Side-chain replacements in an antibody Fv against a Salinigranum TrmB family regulator

The target is a TrmB family transcriptional regulator from Salinigranum, possibly a single domain of it: MTQLAAPTTQSTTVDPLPSAIDSASAKLVYLYLDTVGPTTITELSAALDMRMLGLYSVLDTLASDGLVDSEGETYFLA

The starting antibody Fv is: VH: QVQLKQSGPGLVQPGGSLSITCTVSGFSLTSDDVHWVRQSPGKGLEWLGVIWSSGSTDYNTPFTSRLSINKDNSKSQVFFKMNSLQSNDTAIYYCARSKSSPRRAFEYWGQGTLVTVSA VL: DIQMTQSPVILSVSPGERVSFSCRASQSVKYVLHWYQQRTNGSPRLLIKYAIILQSGIPSRFSGSGSGTDFTLSINSVESEDIADYYCQQSYSSTKTFGAGTKLELK

A model of the two together, with the target as the first chain:
Amino acid sequence: MTQLAAPTTQSTTVDPLPSAIDSASAKLVYLYLDTVGPTTITELSAALDMRMLGLYSVLDTLASDGLVDSEGETYFLA
Amino acid sequence: QVQLKQSGPGLVQPGGSLSITCTVSGFSLTSDDVHWVRQSPGKGLEWLGVIWSSGSTDYNTPFTSRLSINKDNSKSQVFFKMNSLQSNDTAIYYCARSKSSPRRAFEYWGQGTLVTVSA
Amino acid sequence: DIQMTQSPVILSVSPGERVSFSCRASQSVKYVLHWYQQRTNGSPRLLIKYAIILQSGIPSRFSGSGSGTDFTLSINSVESEDIADYYCQQSYSSTKTFGAGTKLELK
Repeated sequence: MTQLAAPTTQSTTVDPLPSAIDSASAKLVYLYLDTVGPTTITELSAALDMRMLGLYSVLDTLASDGLVDSEGETYFLA
Repeated sequence: QVQLKQSGPGLVQPGGSLSITCTVSGFSLTSDDVHWVRQSPGKGLEWLGVIWSSGSTDYNTPFTSRLSINKDNSKSQVFFKMNSLQSNDTAIYYCARSKSSPRRAFEYWGQGTLVTVSA
Repeated sequence: DIQMTQSPVILSVSPGERVSFSCRASQSVKYVLHWYQQRTNGSPRLLIKYAIILQSGIPSRFSGSGSGTDFTLSINSVESEDIADYYCQQSYSSTKTFGAGTKLELK
């Protein structure tokens, strides 16, 4: 075994998405939280150009799947 | 409100055992987790283990052979026991509460229990 | 285990100054990084959770930033009650680890 340490020293900005996420909106929200970290509902709405009601619906689905958690109106990956 | 109260300080001879009771109020042991952390001059703050709301436990690898954490949900008590103490186990031992999730912070801490292992 | 490295060991500042504490992880902890204050003879007190979320009851002069491996705790105007040791702690991995701490003292 003579493989030199590969230059994969930098982490990617995004891990592969869980296969359980099957809507484009849910994938976008998950990806944003994975990349940015804790984000308020208002910040998510502004950053992703998503209406609040739809965003709450997506976040509820992700939370029920155990993929997202929250504190107050701040959301983050579980 | 949320409190964690620990049994008082201990003097332990080398090879002896340590027992600390953490009595909690303001939350339920069936909904939240209790972690144990010690603080020593040599190693600073060191996570020892957790008893989950479910009653399952996880221990930091160096302590798996000599650490036991149990609880009584109805009495709101968590029991910490460590065997085979040596001088480098001299530390302040804390219990700390987190909401149930492995990534949550330790939001509330006990007052600490000073444990001295006599040389 | 994920090693947490805090620098500097001691910060000496005057009241009203801005101060920053550095914490570096040996590998990415994403944003699962928490900050604690410990005053002399006291227990640790949670200040910041998940790198940026201010714990309820903590003064707004405290803030956190960073992600991945590099994290900063800041106090924008130091008060005498802020004299303490400050610790970072990661909960990303199953084995939780703490930094060695930074002591804040007044000149």

The target site takes in helical Y30, D34, T35 and V36, strand residues D69, E71, T74, F76 and L77, and loop residues D15, G37, P38 and A78. Antibody residues are numbered sequentially along each chain and labelled heavy-chain or light-chain; unlabelled residues are the target's. Nothing here has been assayed, so all structures and effects on binding are model predictions.

The first variant combines light-chain K30N, Y31L and Y50M. Light-chain K30 forms a salt bridge with D34, while light-chain Y31 lies against G37 and P38, and light-chain Y50 against F76. The predicted effect on affinity is detrimental. No reliable pose emerges, though losing a charge pair and two aromatic rings could plausibly cost binding.

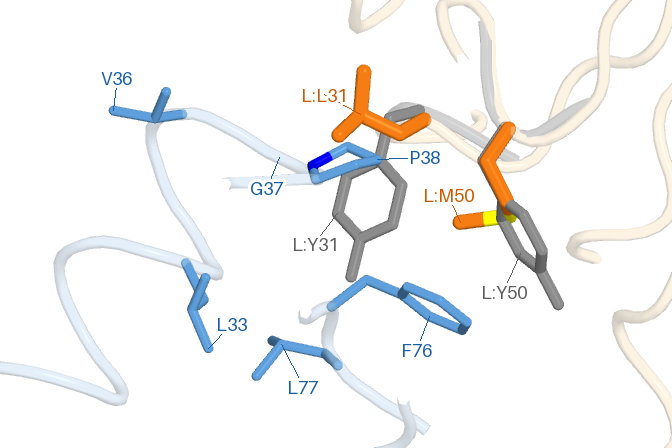
Light-chain Y31L and Y50M are overlaid on the earlier pose near G37, P38 and F76, with old side chains gray, new ones orange and target residues blue. Only one of the repeated predictions is pictured each time, with dashes for its possible hydrogen bonds; the discussion ignores those that don't recur across predictions.

Light-chain K30D, Y50F and I53K alter the D34 salt bridge, the ring against F76, and an isoleucine touching P38, T74 and F76. Together they are predicted to weaken binding. The pose is again uncertain, but an acid facing D34 and a charge on a hydrophobic patch are both reasonable suspects.

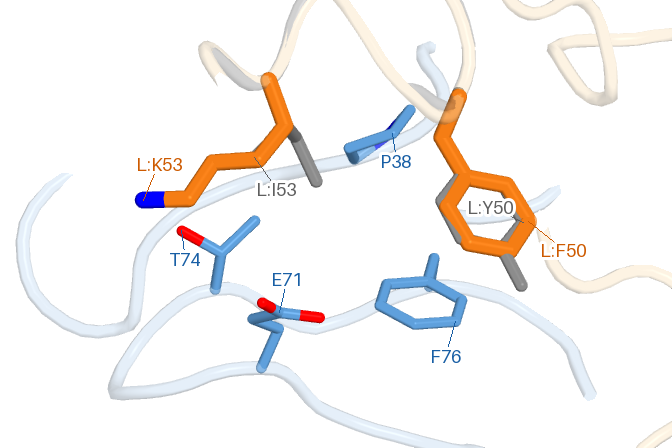
Light-chain I53K and Y50F are overlaid on the earlier pose beside P38, E71, T74 and F76.

Heavy-chain R104H comes with light-chain Y31G and Y50L, replacing an arginine paired with D69 and the tyrosines on G37, P38 and F76. The model suggests that binding barely changes from the starting design, which stays in place. Without a trustworthy pose, the contacts cannot explain this tolerance.

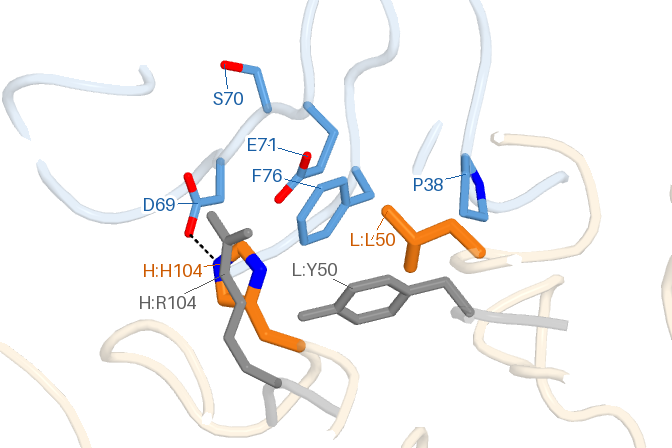
Heavy-chain R104H and light-chain Y50L are shown with P38, D69, E71 and F76.

Heavy-chain D33N changes a CDR-H1 residue with no steady target contact. In predicted binding it is an improvement, and it is kept. The asparagine makes no steady contact either, but heavy-chain S101 gains a hydrogen bond to D69, and heavy-chain R104 one to the S70 backbone. Removing a negative charge may suit this acidic site or let CDR-H3 settle differently.

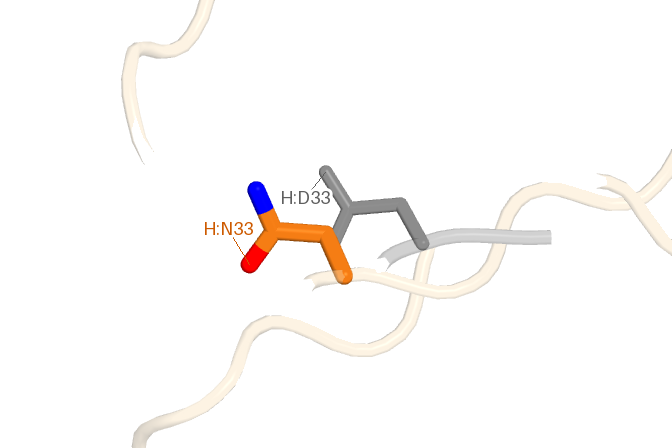
Heavy-chain D33N is shown, with no target residue near enough to draw.

Next come light-chain Y31H and A51V. The tyrosine now touches G37, P38 and F76 and hydrogen-bonds to the L77 backbone; the alanine has no lasting contact. The computed effect on binding is positive, and both carry forward. The histidine rests on V36, G37 and P38 and hydrogen-bonds to the V36 backbone. A smaller polar ring may fit this helix end better, although the valine could contribute indirectly.

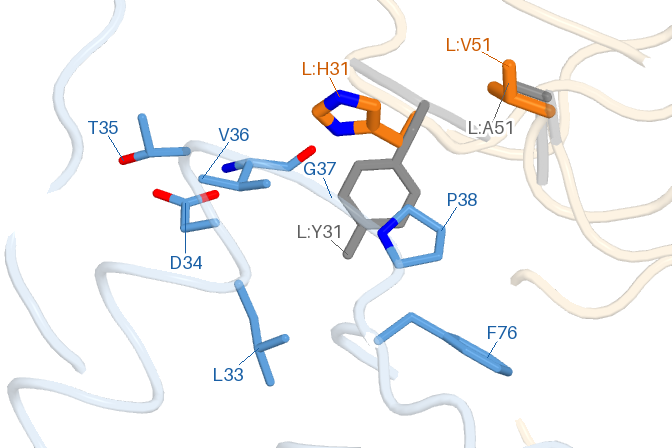
Light-chain Y31H and A51V are shown near V36, G37, P38 and F76.

Heavy-chain S101G removes the hydroxyl bonded to D69. The expected effect on affinity is unfavorable. Glycine makes no steady contact, and heavy-chain R104 loses its S70 backbone bond and a salt bridge with E71. Light-chain Y92 gains a hydrogen bond to D15 and heavy-chain E107 leaves E71, apparently without compensating. The serine may help position the loop while arginine occupies heavy-chain 104.

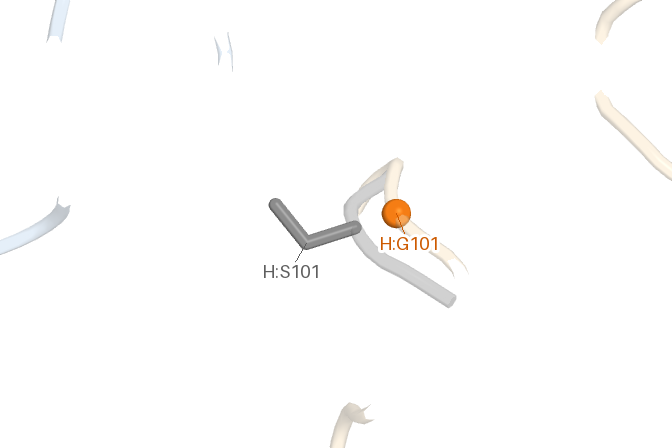
Heavy-chain S101G is shown with the old binder overlaid on the new pose and no target residue within drawing range.

Heavy-chain E107M and light-chain Y50L replace a glutamate close to the like-charged E71 and the tyrosine on F76. The pair is predicted to weaken binding. The repulsion goes, the leucine touches P38 and F76, and light-chain H31 reaches D34. However, heavy-chain S101 lets go of D69, and heavy-chain R104 of S70 and E71, which may outweigh those gains.

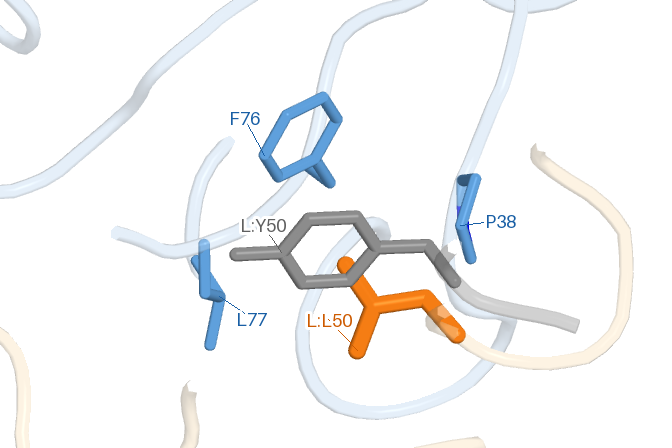
Light-chain Y50L is shown beside P38, F76 and L77.

Light-chain I53T changes the CDR-L2 isoleucine nestled against P38, E71, T74 and F76. The model suggests much looser binding than in the best design so far, and gives no dependable pose. Threonine is also branched but is smaller and polar, so this position probably needs hydrophobic bulk.

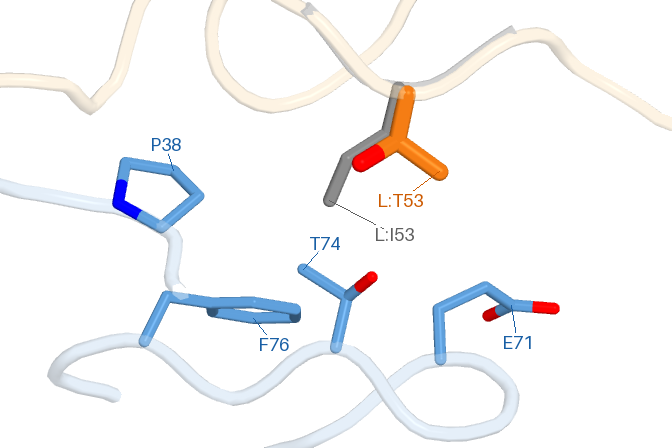
Light-chain I53T is shown among P38, E71, T74 and F76.

Heavy-chain S101G and R104Q arrive with light-chain T95I. The serine bonds to D69, the arginine engages D69, E71 and the S70 backbone, and the threonine has no steady contact. In predicted binding this is a step forward, and all three stay. The glutamine hydrogen-bonds to D69, the glycine grazes A78, and the isoleucine stays clear of the target. Heavy-chain K99 now forms a salt bridge with D69, and heavy-chain R103 one with D34. Light-chain Y50 adds P38, while heavy-chain E107 leaves E71 and light-chain K49 stops packing against it. Since the glycine alone scored as a loss, the benefit probably depends on the combination rearranging CDR-H3.

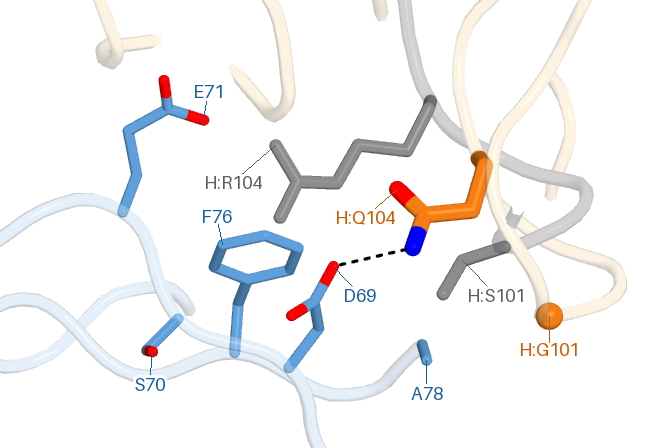
Heavy-chain R104Q and S101G are shown with D69, S70, E71 and A78.

Heavy-chain G101S accompanies light-chain H31K and Y50S. The glycine skims A78, the histidine holds V36 through P38, and the tyrosine covers P38 and F76 while bonding to the L77 backbone. The computed effect on binding is strongly negative. No credible pose remains; losing both rings around P38 is a likely cause, though the heavy-chain serine may contribute.

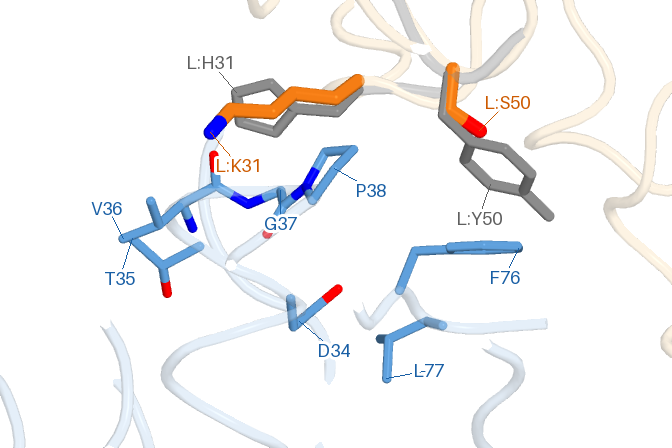
Light-chain H31K and Y50S are overlaid on the earlier pose near V36, P38, F76 and L77.

Heavy-chain S53A and light-chain Y92G replace a serine without steady contacts and a tyrosine that only brushes D15. The expected effect on affinity is beneficial, and both are retained. Neither new residue holds the target, but heavy-chain R103 leaves D34, hydrogen-bonds to Y30 and the A78 backbone, and packs against L77. That new seat may explain the gain, though neither replacement can be credited alone.

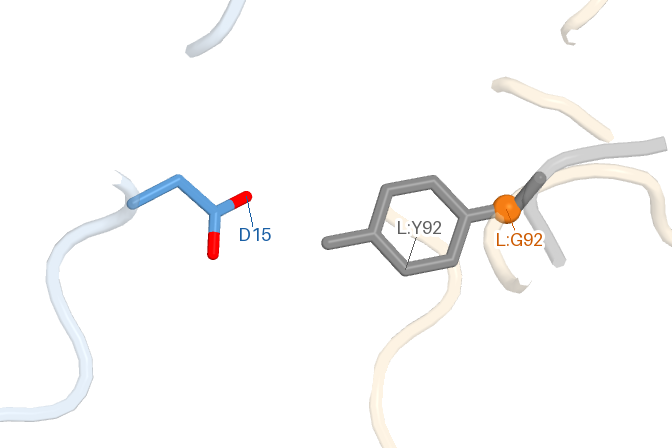
Light-chain Y92G is shown near D15.

Heavy-chain K99H and R103K change the lysine paired with D69 and the arginine engaging Y30, L77 and A78. They are predicted to weaken binding. The histidine scarcely reaches D69, and light-chain K49 loses packing against E71. The new lysine still lies on L77 and A78 but lacks the hydrogen bonds, suggesting that charge alone cannot substitute for arginine's guanidinium group.

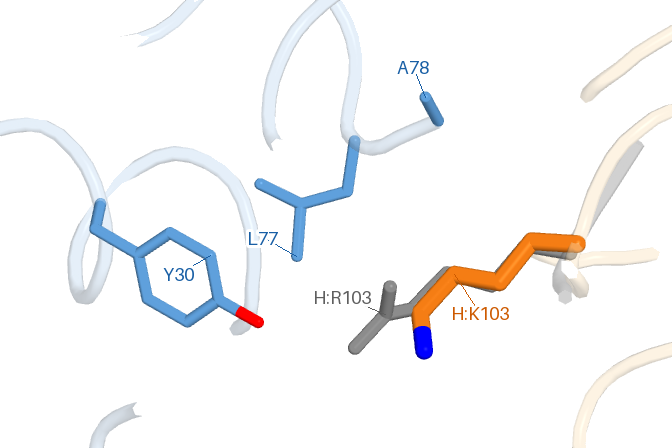
Heavy-chain R103K is shown with Y30, L77 and A78.

Heavy-chain D32Y and W52Q alter two residues with no consistent target contact. The model suggests essentially unchanged binding, so the best design so far stands. Light-chain I53 picks up T74, but both new side chains remain off the interface, which probably explains the tolerance.

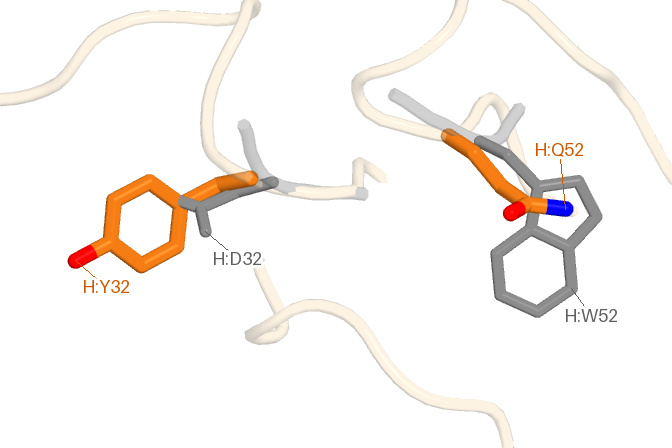
Heavy-chain D32Y and W52Q are shown, with no target residue close enough to appear.

Heavy-chain G101R and R103Q replace the glycine beside A78 and the arginine bonded to Y30 and the A78 backbone. In predicted binding this is a large step backward. The pose shifts: the new arginine pairs with D34 and touches L77, while the new glutamine only grazes D15 and D34. Heavy-chain K99 and Q104 both lose D69, and the latter trades packing on A78 for a backbone hydrogen bond. The new salt bridge apparently cannot repay those losses.

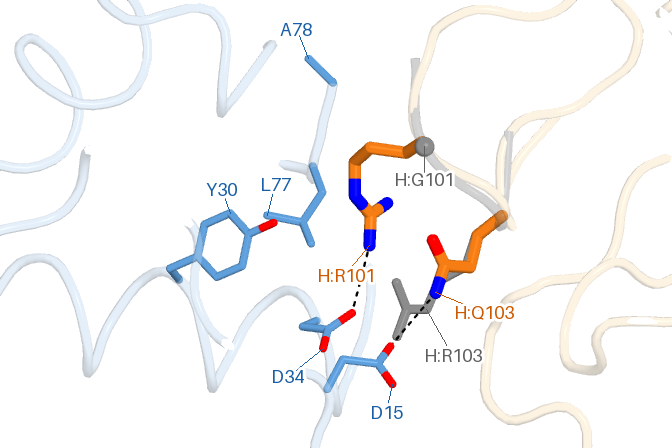
Heavy-chain R103Q and G101R are shown near Y30, D34, L77 and A78, with the old binder overlaid on the new pose.

Heavy-chain K99L replaces the lysine salt-bridged to D69. The computed effect on binding is sharply negative. Leucine hardly touches D69, and heavy-chain Q104 loses its packing on A78. Together with the histidine variant, this points to a need for a long, positively charged side chain here.

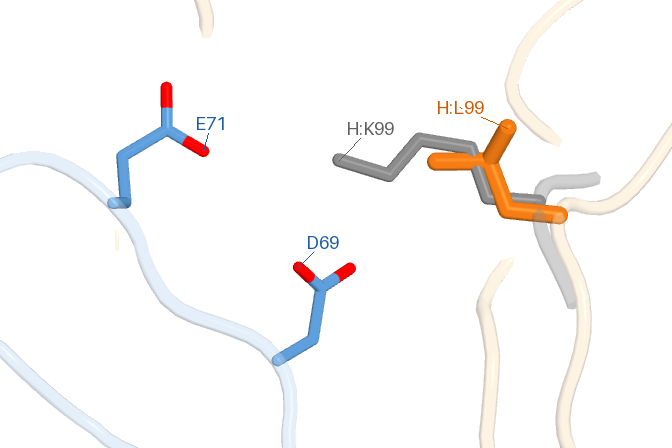
Heavy-chain K99L is shown beside D69 and E71.

The best design overall carries heavy-chain D33N, S53A, S101G and R104Q with light-chain Y31H, A51V, Y92G and T95I. It is predicted to bind far better than the start, with a confidently modeled interface: VH: QVQLKQSGPGLVQPGGSLSITCTVSGFSLTSDNVHWVRQSPGKGLEWLGVIWASGSTDYNTPFTSRLSINKDNSKSQVFFKMNSLQSNDTAIYYCARSKSGPRQAFEYWGQGTLVTVSA VL: DIQMTQSPVILSVSPGERVSFSCRASQSVKHVLHWYQQRTNGSPRLLIKYVIILQSGIPSRFSGSGSGTDFTLSINSVESEDIADYYCQQSGSSIKTFGAGTKLELK

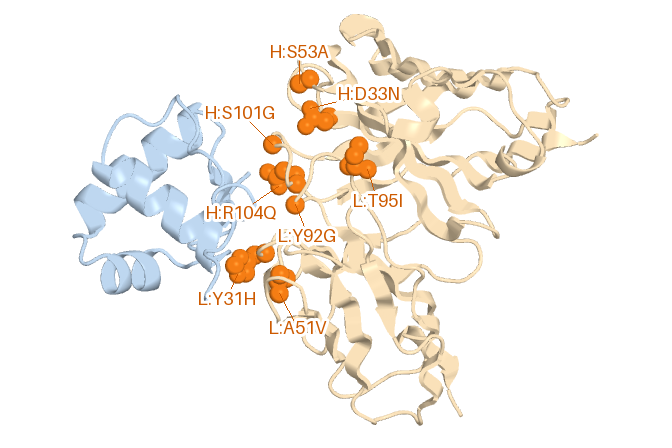
The whole final complex is shown with the target pale blue, the binder pale orange and side chains that differ from the start as orange spheres.

The predictions favor a binder that covers the P38 and F76 patch and answers the surrounding acids. On the patch, that means hydrophobic isoleucines at light-chain 52 and 53, tyrosine at light-chain 50 to pack and bond to the L77 backbone, and histidine at light-chain 31 for the V36 backbone. Around it, heavy-chain K99 pairs with D69, supported by neutral, polar heavy-chain Q104; light-chain K30 meets D15 and D34; and light-chain K49 meets E71. Heavy-chain R103 suits Y30, L77 and A78, with glycine at heavy-chain 101 favored only in this rearranged loop.

The clearest things the predictions advise against are a small polar residue at light-chain 53 and loss of the charge at heavy-chain 99, each tested alone. Combined replacements also argue against stripping the rings around P38 or giving up heavy-chain R103 for a new salt bridge elsewhere.